The target is ThiS, a small bacterial sulfur carrier protein, and the binder is a nanobody.

Target sequence: MALVRLPRSLVDLFPALPRQAEVPDVGTVAELVASLDARWPGLRDRLCDEGPALREHINVFVDGERSGLSAPLRPDSVVIVLPAVAGG

Starting nanobody: QVQLVESGGGLAKPGGSLRLSCVATGTIYNILMMGWYRQAPGKDRELVAEISSRGSTKYADSVKGRFTISRDDAKNAVYLQMSDLKSEDTAVYYCNIEFLTLPGGLIDLFEYWGQGTRVTVSS

Predicted structure:
């Protein structure tokens, strides 16, 4: 069960979106995003473009390391989604 | 370890002013959102004001024009200037911060709440 943590700036855009969610049965960041979008429609569009690729203003960290959509997830991975302000 | 130190609460008369302060200490890489919430007895905790790392602010309708939030990133501090206080402003005020740490070069995200400071407005 992967754990995703979301910043307040994203949660404020989706009133029903929690700050943390458990996401079962996902092996990559891309699968995690798809699973989140199934539960909260529209969330993938905020995180990814049509390609899909992560939008330039979105950073994803898997177990503390900056990662892309193809990054693998362990069953106990912690995934943090941040706005690009952390980059500079 | 991060700690929040709140101050500035107390007793005020209607029409009076108070200034709340909240200072975060400890290992902090970056602070994202900072804010003040309040909870009156028997009521739900509500947002009073918040301020983003870019300085964007949001206020509860009940305090607009009377309260001003500000932050000082050099001191890791957030302030709430409360003016024209009313009896309905009586509550425990909680500081809230969203921040990052960088243990071993790995990013981590936290949210901390202060212990609360009481504000009482009575005539």
């Amino acid at each position: 069960m992967a754990l995703v943590r979301l910043p307040r700036s994203l949660v404020d855009l989706f009133p029903a979106l929690p700050r943390q969610a458990e996401v079962p049965d996902v092996g990559t960041v891309a699968e995690l995003v798809a699973s989140l979008d199934a539960r909260w429609p529209g969330l993938r569009d905020r995180l990814c473009d049509e390609g899909p690729a992560l939008r330039e203003h979105i950073n994803v960290f898997v177990d503390g390391e900056r990662s892309g959509l193809s990054a693998p997830l362990r069953p106990d991975s912690v995934v943090i989604v941040l706005p690009a302000v952390a980059g500079g | 370890q991060v700690q929040l130190v709140e101050s500035g609460g107390g007793l005020a008369k209607p029409g009076g002013s108070l200034r709340l302060s909240c200072v975060a200490t400890g290992t902090i890489y970056n602070i994202l959102m900072m804010g003040w919430y309040r909870q009156a007895p028997g009521k739900d905790r509500e947002l009073v004001a918040e301020i983003s790392s870019r300085g964007s602010t949001k206020y509860a309708d009940s305090v607009k024009g009377r309260f001003t939030i500000s932050r000082d990133d050099a001191k890791n501090a957030v302030y709430l200037q409360m003016s024209d206080l009313k009896s309905e402003d009586t509550a425990v005020y909680y500081c809230n911060i969203e921040f990052l740490t960088l243990p071993g070069g790995l990013i981590d995200l936290f949210e901390y709440w202060g212990q609360g400071t009481r504000v009482t407005v009575s005539s």

The site on ThiS takes in helix residues R8, S9 and D12, strand residues R5, F61, I80, L82 and P83, and loop residues L6, P7, R19, D63, G64, E65, A84 and V85. Numbering runs sequentially along each chain, without an antibody scheme. Every structure and outcome here is a model's prediction, untested by experiment.

Each design mutates the template, meaning the best binder so far, and is compared with it. The first template is the starting nanobody, which has no reliable placement on the target.

After N30->F in CDR1, how well does this binder bind? Probably less well than before. Neither the small polar asparagine nor the aromatic ring gives a dependable pose, so no contact explains the decline.

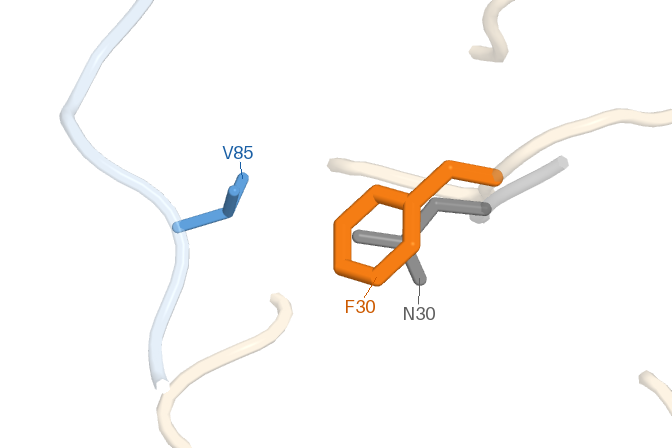
N30->F near the target's V85, with the old side chain gray, the new one orange and target residues blue. Each close-up shows one of several predicted models, with close polar atoms joined by dashes; only those that persist from model to model count as bonds in the text.

Are L106->Y and D108->G in CDR3 tolerated without loss of affinity? No, predicted affinity falls. The pair adds a ring and removes a negative charge, but the binder's position stays uncertain, and neither mutation can be singled out.

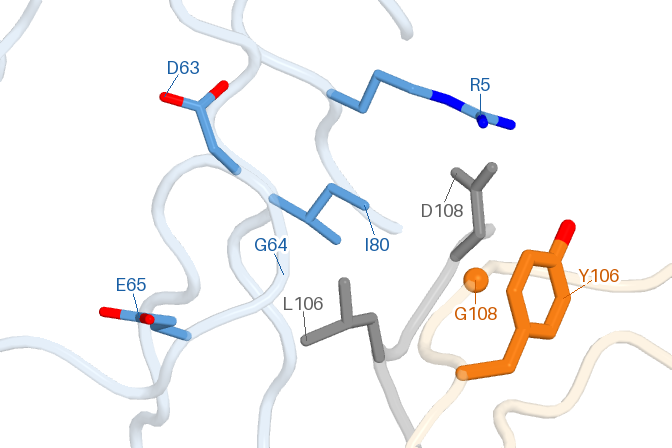
L106->Y and D108->G with the target's R5, D63, G64, E65 and I80.

Is binding lost with L106->E? Yes, modelled binding declines. A charge replaces a hydrophobic side chain in CDR3, though without a trustworthy pose the cause is unclear.

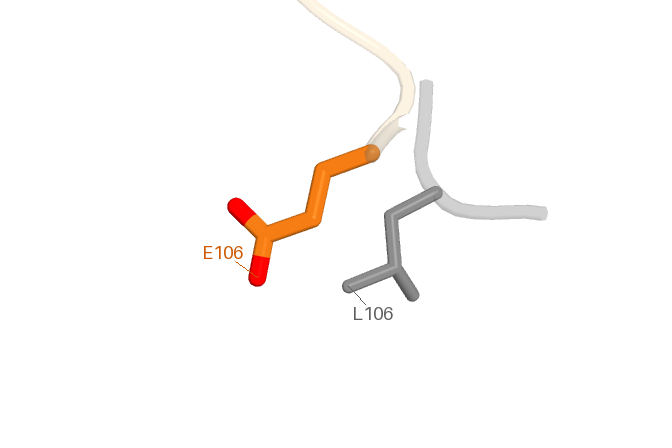
L106->E, with the old binder laid onto the new pose and no target residue near enough to draw.

How would you characterise the outcome of L32->R in CDR1 with L106->I in CDR3? Binding is predicted to be impaired. One leucine becomes a positive residue and the other changes its branching. The pose is still unresolved, and the starting nanobody remains the template.

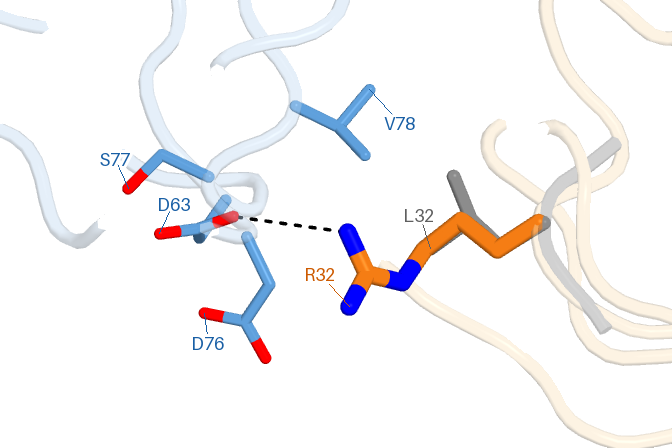
L32->R with the target's D63, D76, S77 and V78, the old binder laid onto the new pose.

After F110->H in CDR3, how well does the nanobody bind? Probably far better than before, and this design becomes the template. The binder now has a credible pose, in which the histidine only grazes the target's R5. So light a touch hardly explains the gain; perhaps the smaller, more polar ring lets CDR3 take a shape that fits.

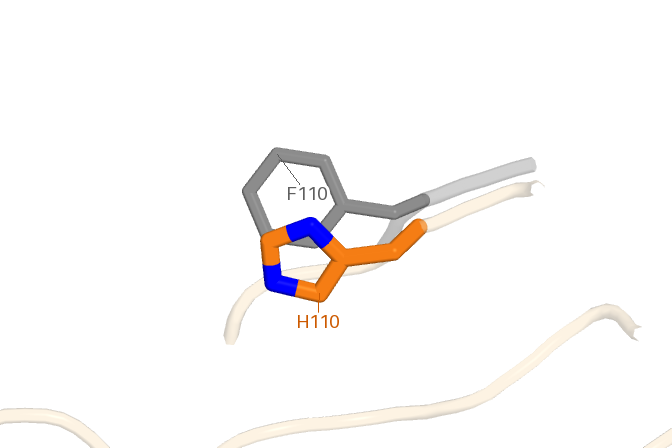
F110->H, with no target residue close enough to be drawn.

Are Y29->S in CDR1 and N96->D in CDR3 tolerated without loss of affinity? No, computed affinity drops sharply. In the template, the tyrosine brushes the target's G88 and the asparagine brushes its R8. An aspartate might seem to suit that arginine, yet the pose becomes unreliable, and either mutation could be responsible.

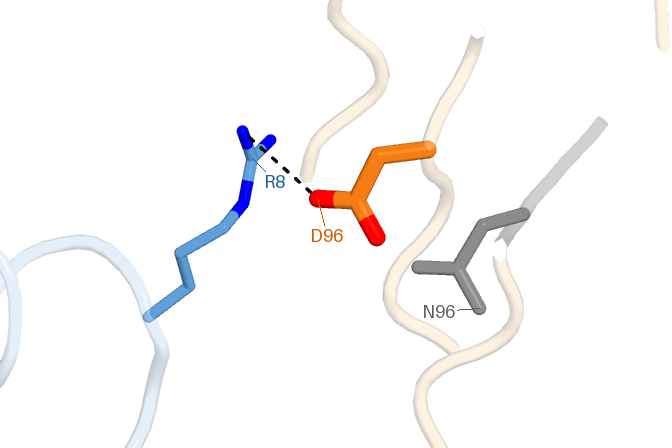
N96->D beside the target's R8.

Is binding lost with E50->I in CDR2? Yes, predicted binding declines steeply. The glutamate sits close to the target's D12, an apparent repulsion, yet with isoleucine the binder has no settled position. The acid may offer something that outweighs this repulsion, perhaps attraction to the target's nearby R8.

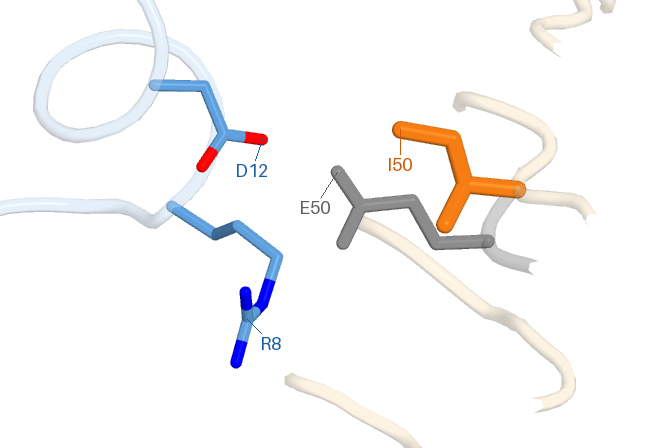
E50->I with the target's R8 and D12.

What is the binding outcome of R54->F in CDR2? Modelled binding is about unchanged, and the template stays. The arginine hydrogen-bonds to the backbone of the target's A84, which the ring only skims, and the binder's M33 loses contact with the target's S9. The hydrogen bond appears dispensable.

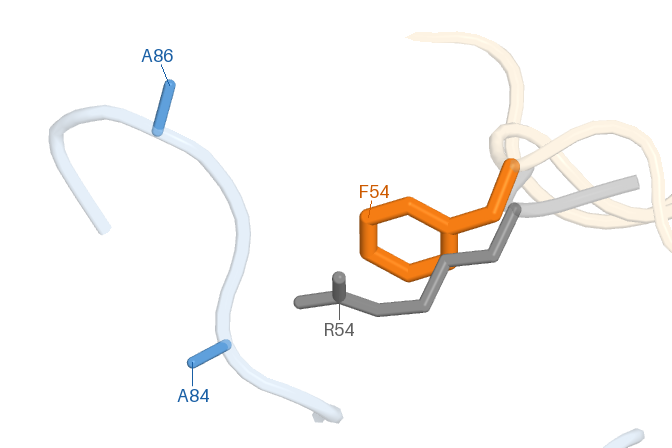
R54->F near the target's A84 and A86.

After R54->E, how well does this binder bind? Probably better than before, so the mutation is kept. The backbone bond to the target's A84 goes, and no lasting contact replaces it. Since neutral phenylalanine makes little difference, the negative charge may help from a distance at a site rich in arginine.

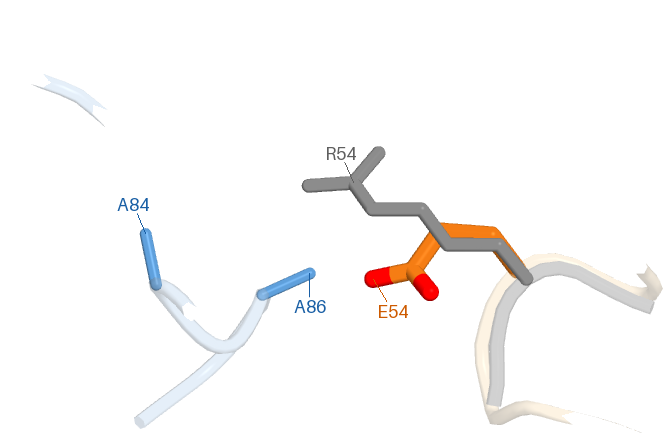
R54->E near the target's A84 and A86.

Is L100->M in CDR3 tolerated without loss of affinity? No, the predicted loss is large. Both side chains rest against the target's L82, so the contacts alone do not explain it. Branched leucine may fill this hydrophobic spot better than slender, flexible methionine.

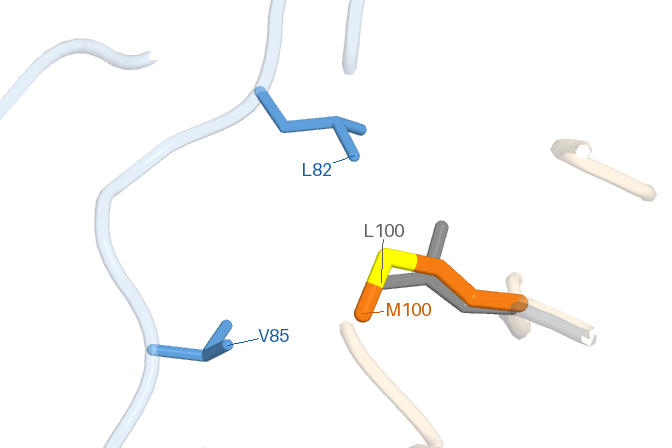
L100->M with the target's L82 and V85.

Is binding lost with L106->Q? Yes, it weakens in the model. Glutamine lies against the target's G64 as leucine does, but the binder's framework residue Y37 loses its hydrogen bond to the target's R8. Every design that replaces L106 has fared worse, suggesting that leucine's shape and nonpolar surface suit this place.

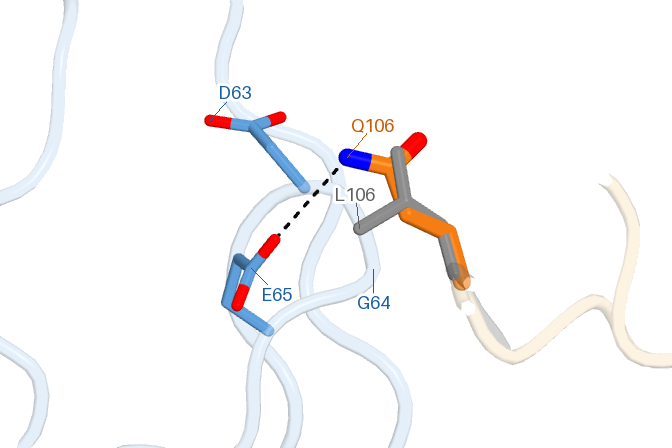
L106->Q with the target's D63, G64 and E65.

What is the binding outcome of N30->F on the present template? Predicted binding improves, and this design is the new template. Asparagine makes only glancing contact with the target's V85 and A86, whereas the ring settles against V85, and the binder's L32 now meets the target's P83. This hydrophobic contact seems to outweigh the loss of the bond from the binder's Y37 to the target's R8. The same mutation is unfavorable in the starting nanobody, so its value likely depends on an established pose.

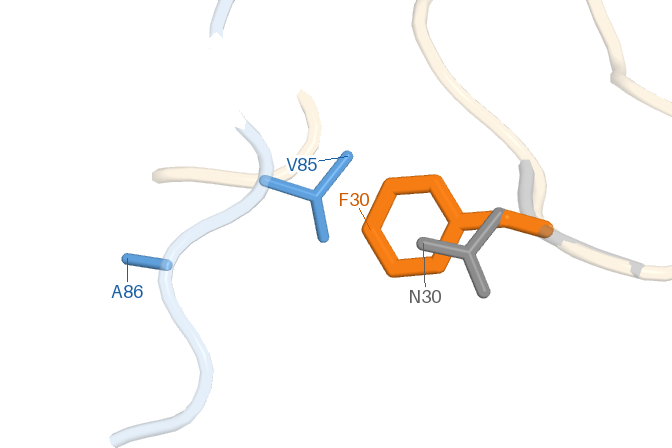
N30->F with the target's V85 and A86.

After L100->T, how well does the nanobody bind? Probably far less well than before. Leucine covers the target's L82, while with the shorter, partly polar threonine no convincing pose remains. Together with the methionine result, this suggests a need for both hydrophobicity and the proper shape.

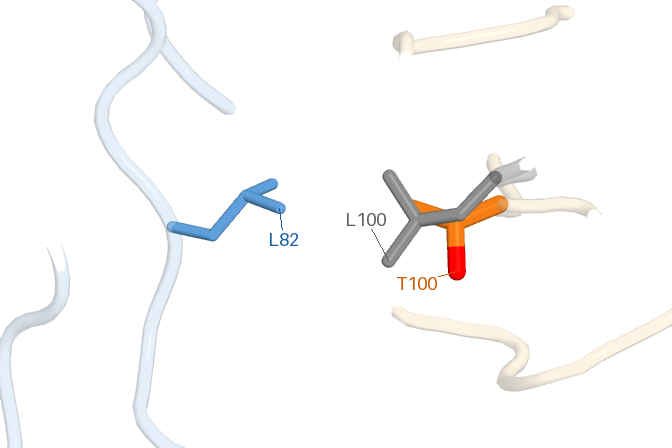
L100->T beside the target's L82.

Is L109->F in CDR3 tolerated without loss of affinity? No, much of the modelled affinity is lost. The leucine nestles against the target's I80 and L82 while its backbone hydrogen-bonds to the target's R5. With phenylalanine the placement becomes doubtful, possibly because the ring is too bulky and displaces that backbone.

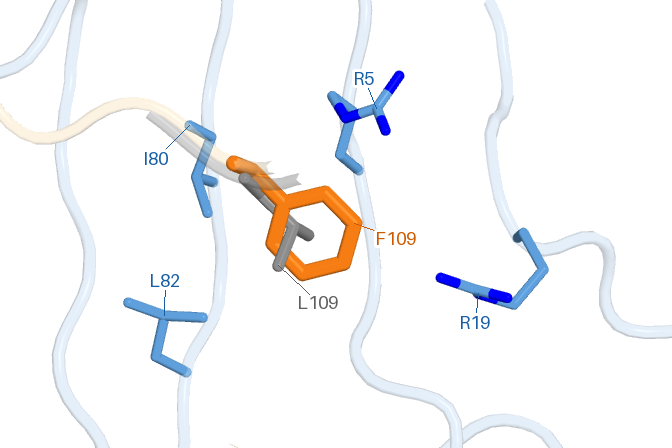
L109->F among the target's R5, R19, I80 and L82.

Is binding lost with E98->L in CDR3? Yes, it is predicted to fall heavily. The glutamate lies along the target's P7 and R8, hydrogen-bonds to the R8 backbone and forms a salt bridge with the target's R19. Leucine can make neither polar interaction, which probably explains why no firm pose survives.

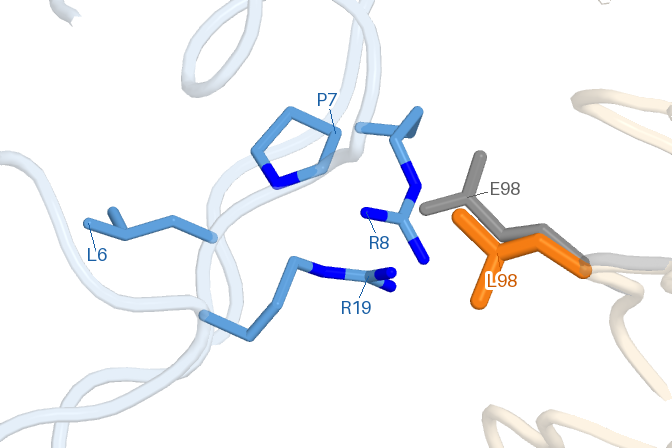
E98->L with the target's L6, P7, R8 and R19, the variant laid onto the earlier design's pose.

How would you characterise L100->T together with E111->D, both in CDR3? Computed binding is impaired. Threonine keeps contact with the target's L82, and aspartate preserves glutamate's salt bridges to the target's R8 and R19. The binder's N96 gains a hydrogen bond to that R8, and its I107 meets the target's G64. The decline is milder than with L100->T alone, so the shorter acid seems to compensate in part.

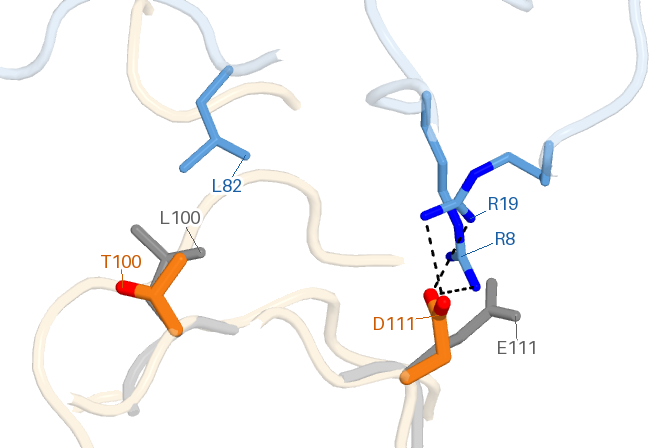
E111->D and L100->T with the target's R8, R19 and L82.

After F99->Y and E111->D in CDR3, how well does this binder bind? Probably better than before, and both mutations enter the template. Neither ring at position 99 has a persistent target contact, and the salt bridges from position 111 to the target's R8 and R19 remain. The aspartate may hold those arginines more snugly, but this design cannot divide the credit between the mutations.

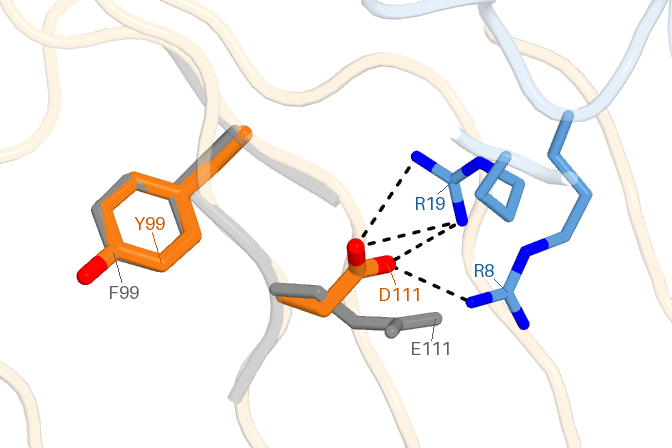
E111->D and F99->Y with the target's R8 and R19.

Are L32->F in CDR1 and E54->P in CDR2 tolerated without loss of affinity? No, expected affinity is much lower. The ring extends leucine's contact with the target's P83 to L82, proline gives up glutamate's faint touch on the target's A84, and the binder's L109 no longer leans on the target's R5. Crowding by the ring, a stiffer CDR2 or the missing charge could each contribute.

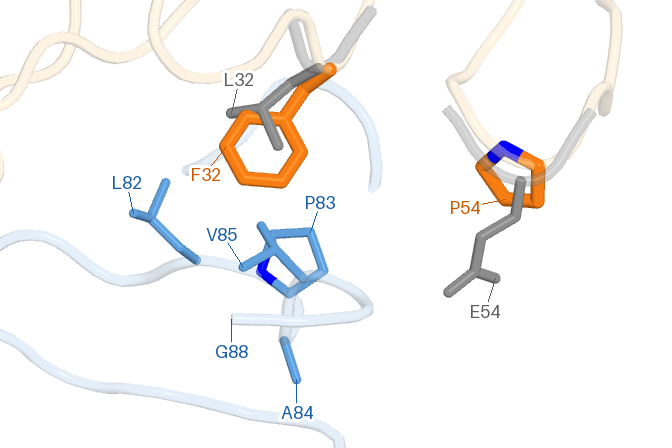
L32->F and E54->P with the target's L82, P83, A84, V85 and G88.

Is binding lost with E50->M? Yes, modelled binding declines greatly. Methionine removes the like-charge pairing with the target's D12 and scarcely reaches that residue, while the binder's M33 loses contact with the target's S9. As with isoleucine, a hydrophobic side chain seems a poor substitute in these charged surroundings.

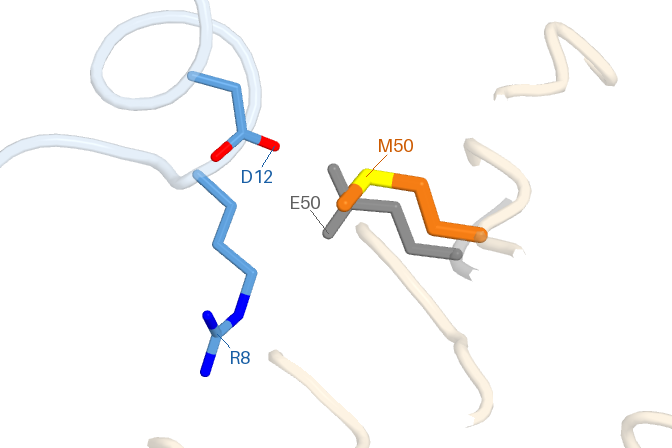
E50->M with the target's R8 and D12.

The best design overall carries N30->F, R54->E, F99->Y, F110->H and E111->D. It has a confidently modelled interface and is predicted to bind far better than the starting nanobody.

Final sequence: QVQLVESGGGLAKPGGSLRLSCVATGTIYFILMMGWYRQAPGKDRELVAEISSEGSTKYADSVKGRFTISRDDAKNAVYLQMSDLKSEDTAVYYCNIEYLTLPGGLIDLHDYWGQGTRVTVSS

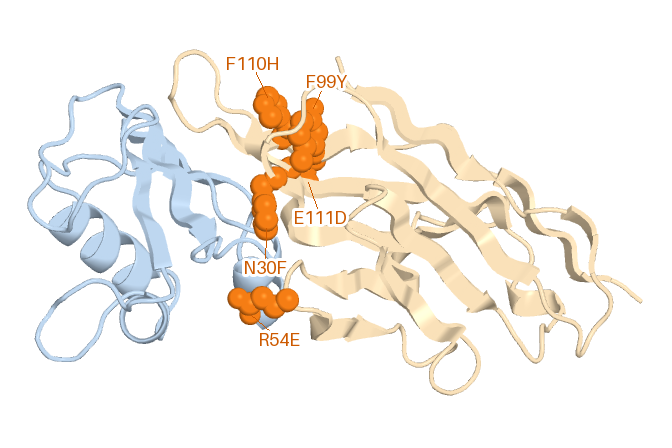
The final complex, with the target pale blue, the binder pale orange and side chains that differ from the start as orange spheres.

What does this target want from a binder? The predictions favor acidic side chains facing its arginines: the binder's E98 pairs with R19, D111 with R8 and R19, and D108 with R5. The binder's Y37 and N96 add hydrogen bonds to the target's R8, and its M33 rests against R8 and S9.

They also favor closely fitted hydrophobic side chains. The binder's L100 and L109 cover the target's L82, with L109 reaching I80 and R5, while the binder's F30 and L32 meet V85 and P83. The binder's L106 lies against the target's G64, and its I107 contacts F61 and makes a backbone hydrogen bond with G64. Histidine at binder position 110 and glutamate at 54 are preferred despite little direct contact.

The predictions argue against methionine or threonine at binder position 100, a bulky ring at 109, polar replacements at 106, and hydrophobic replacements for E98 or E50, even though E50 sits beside a like charge.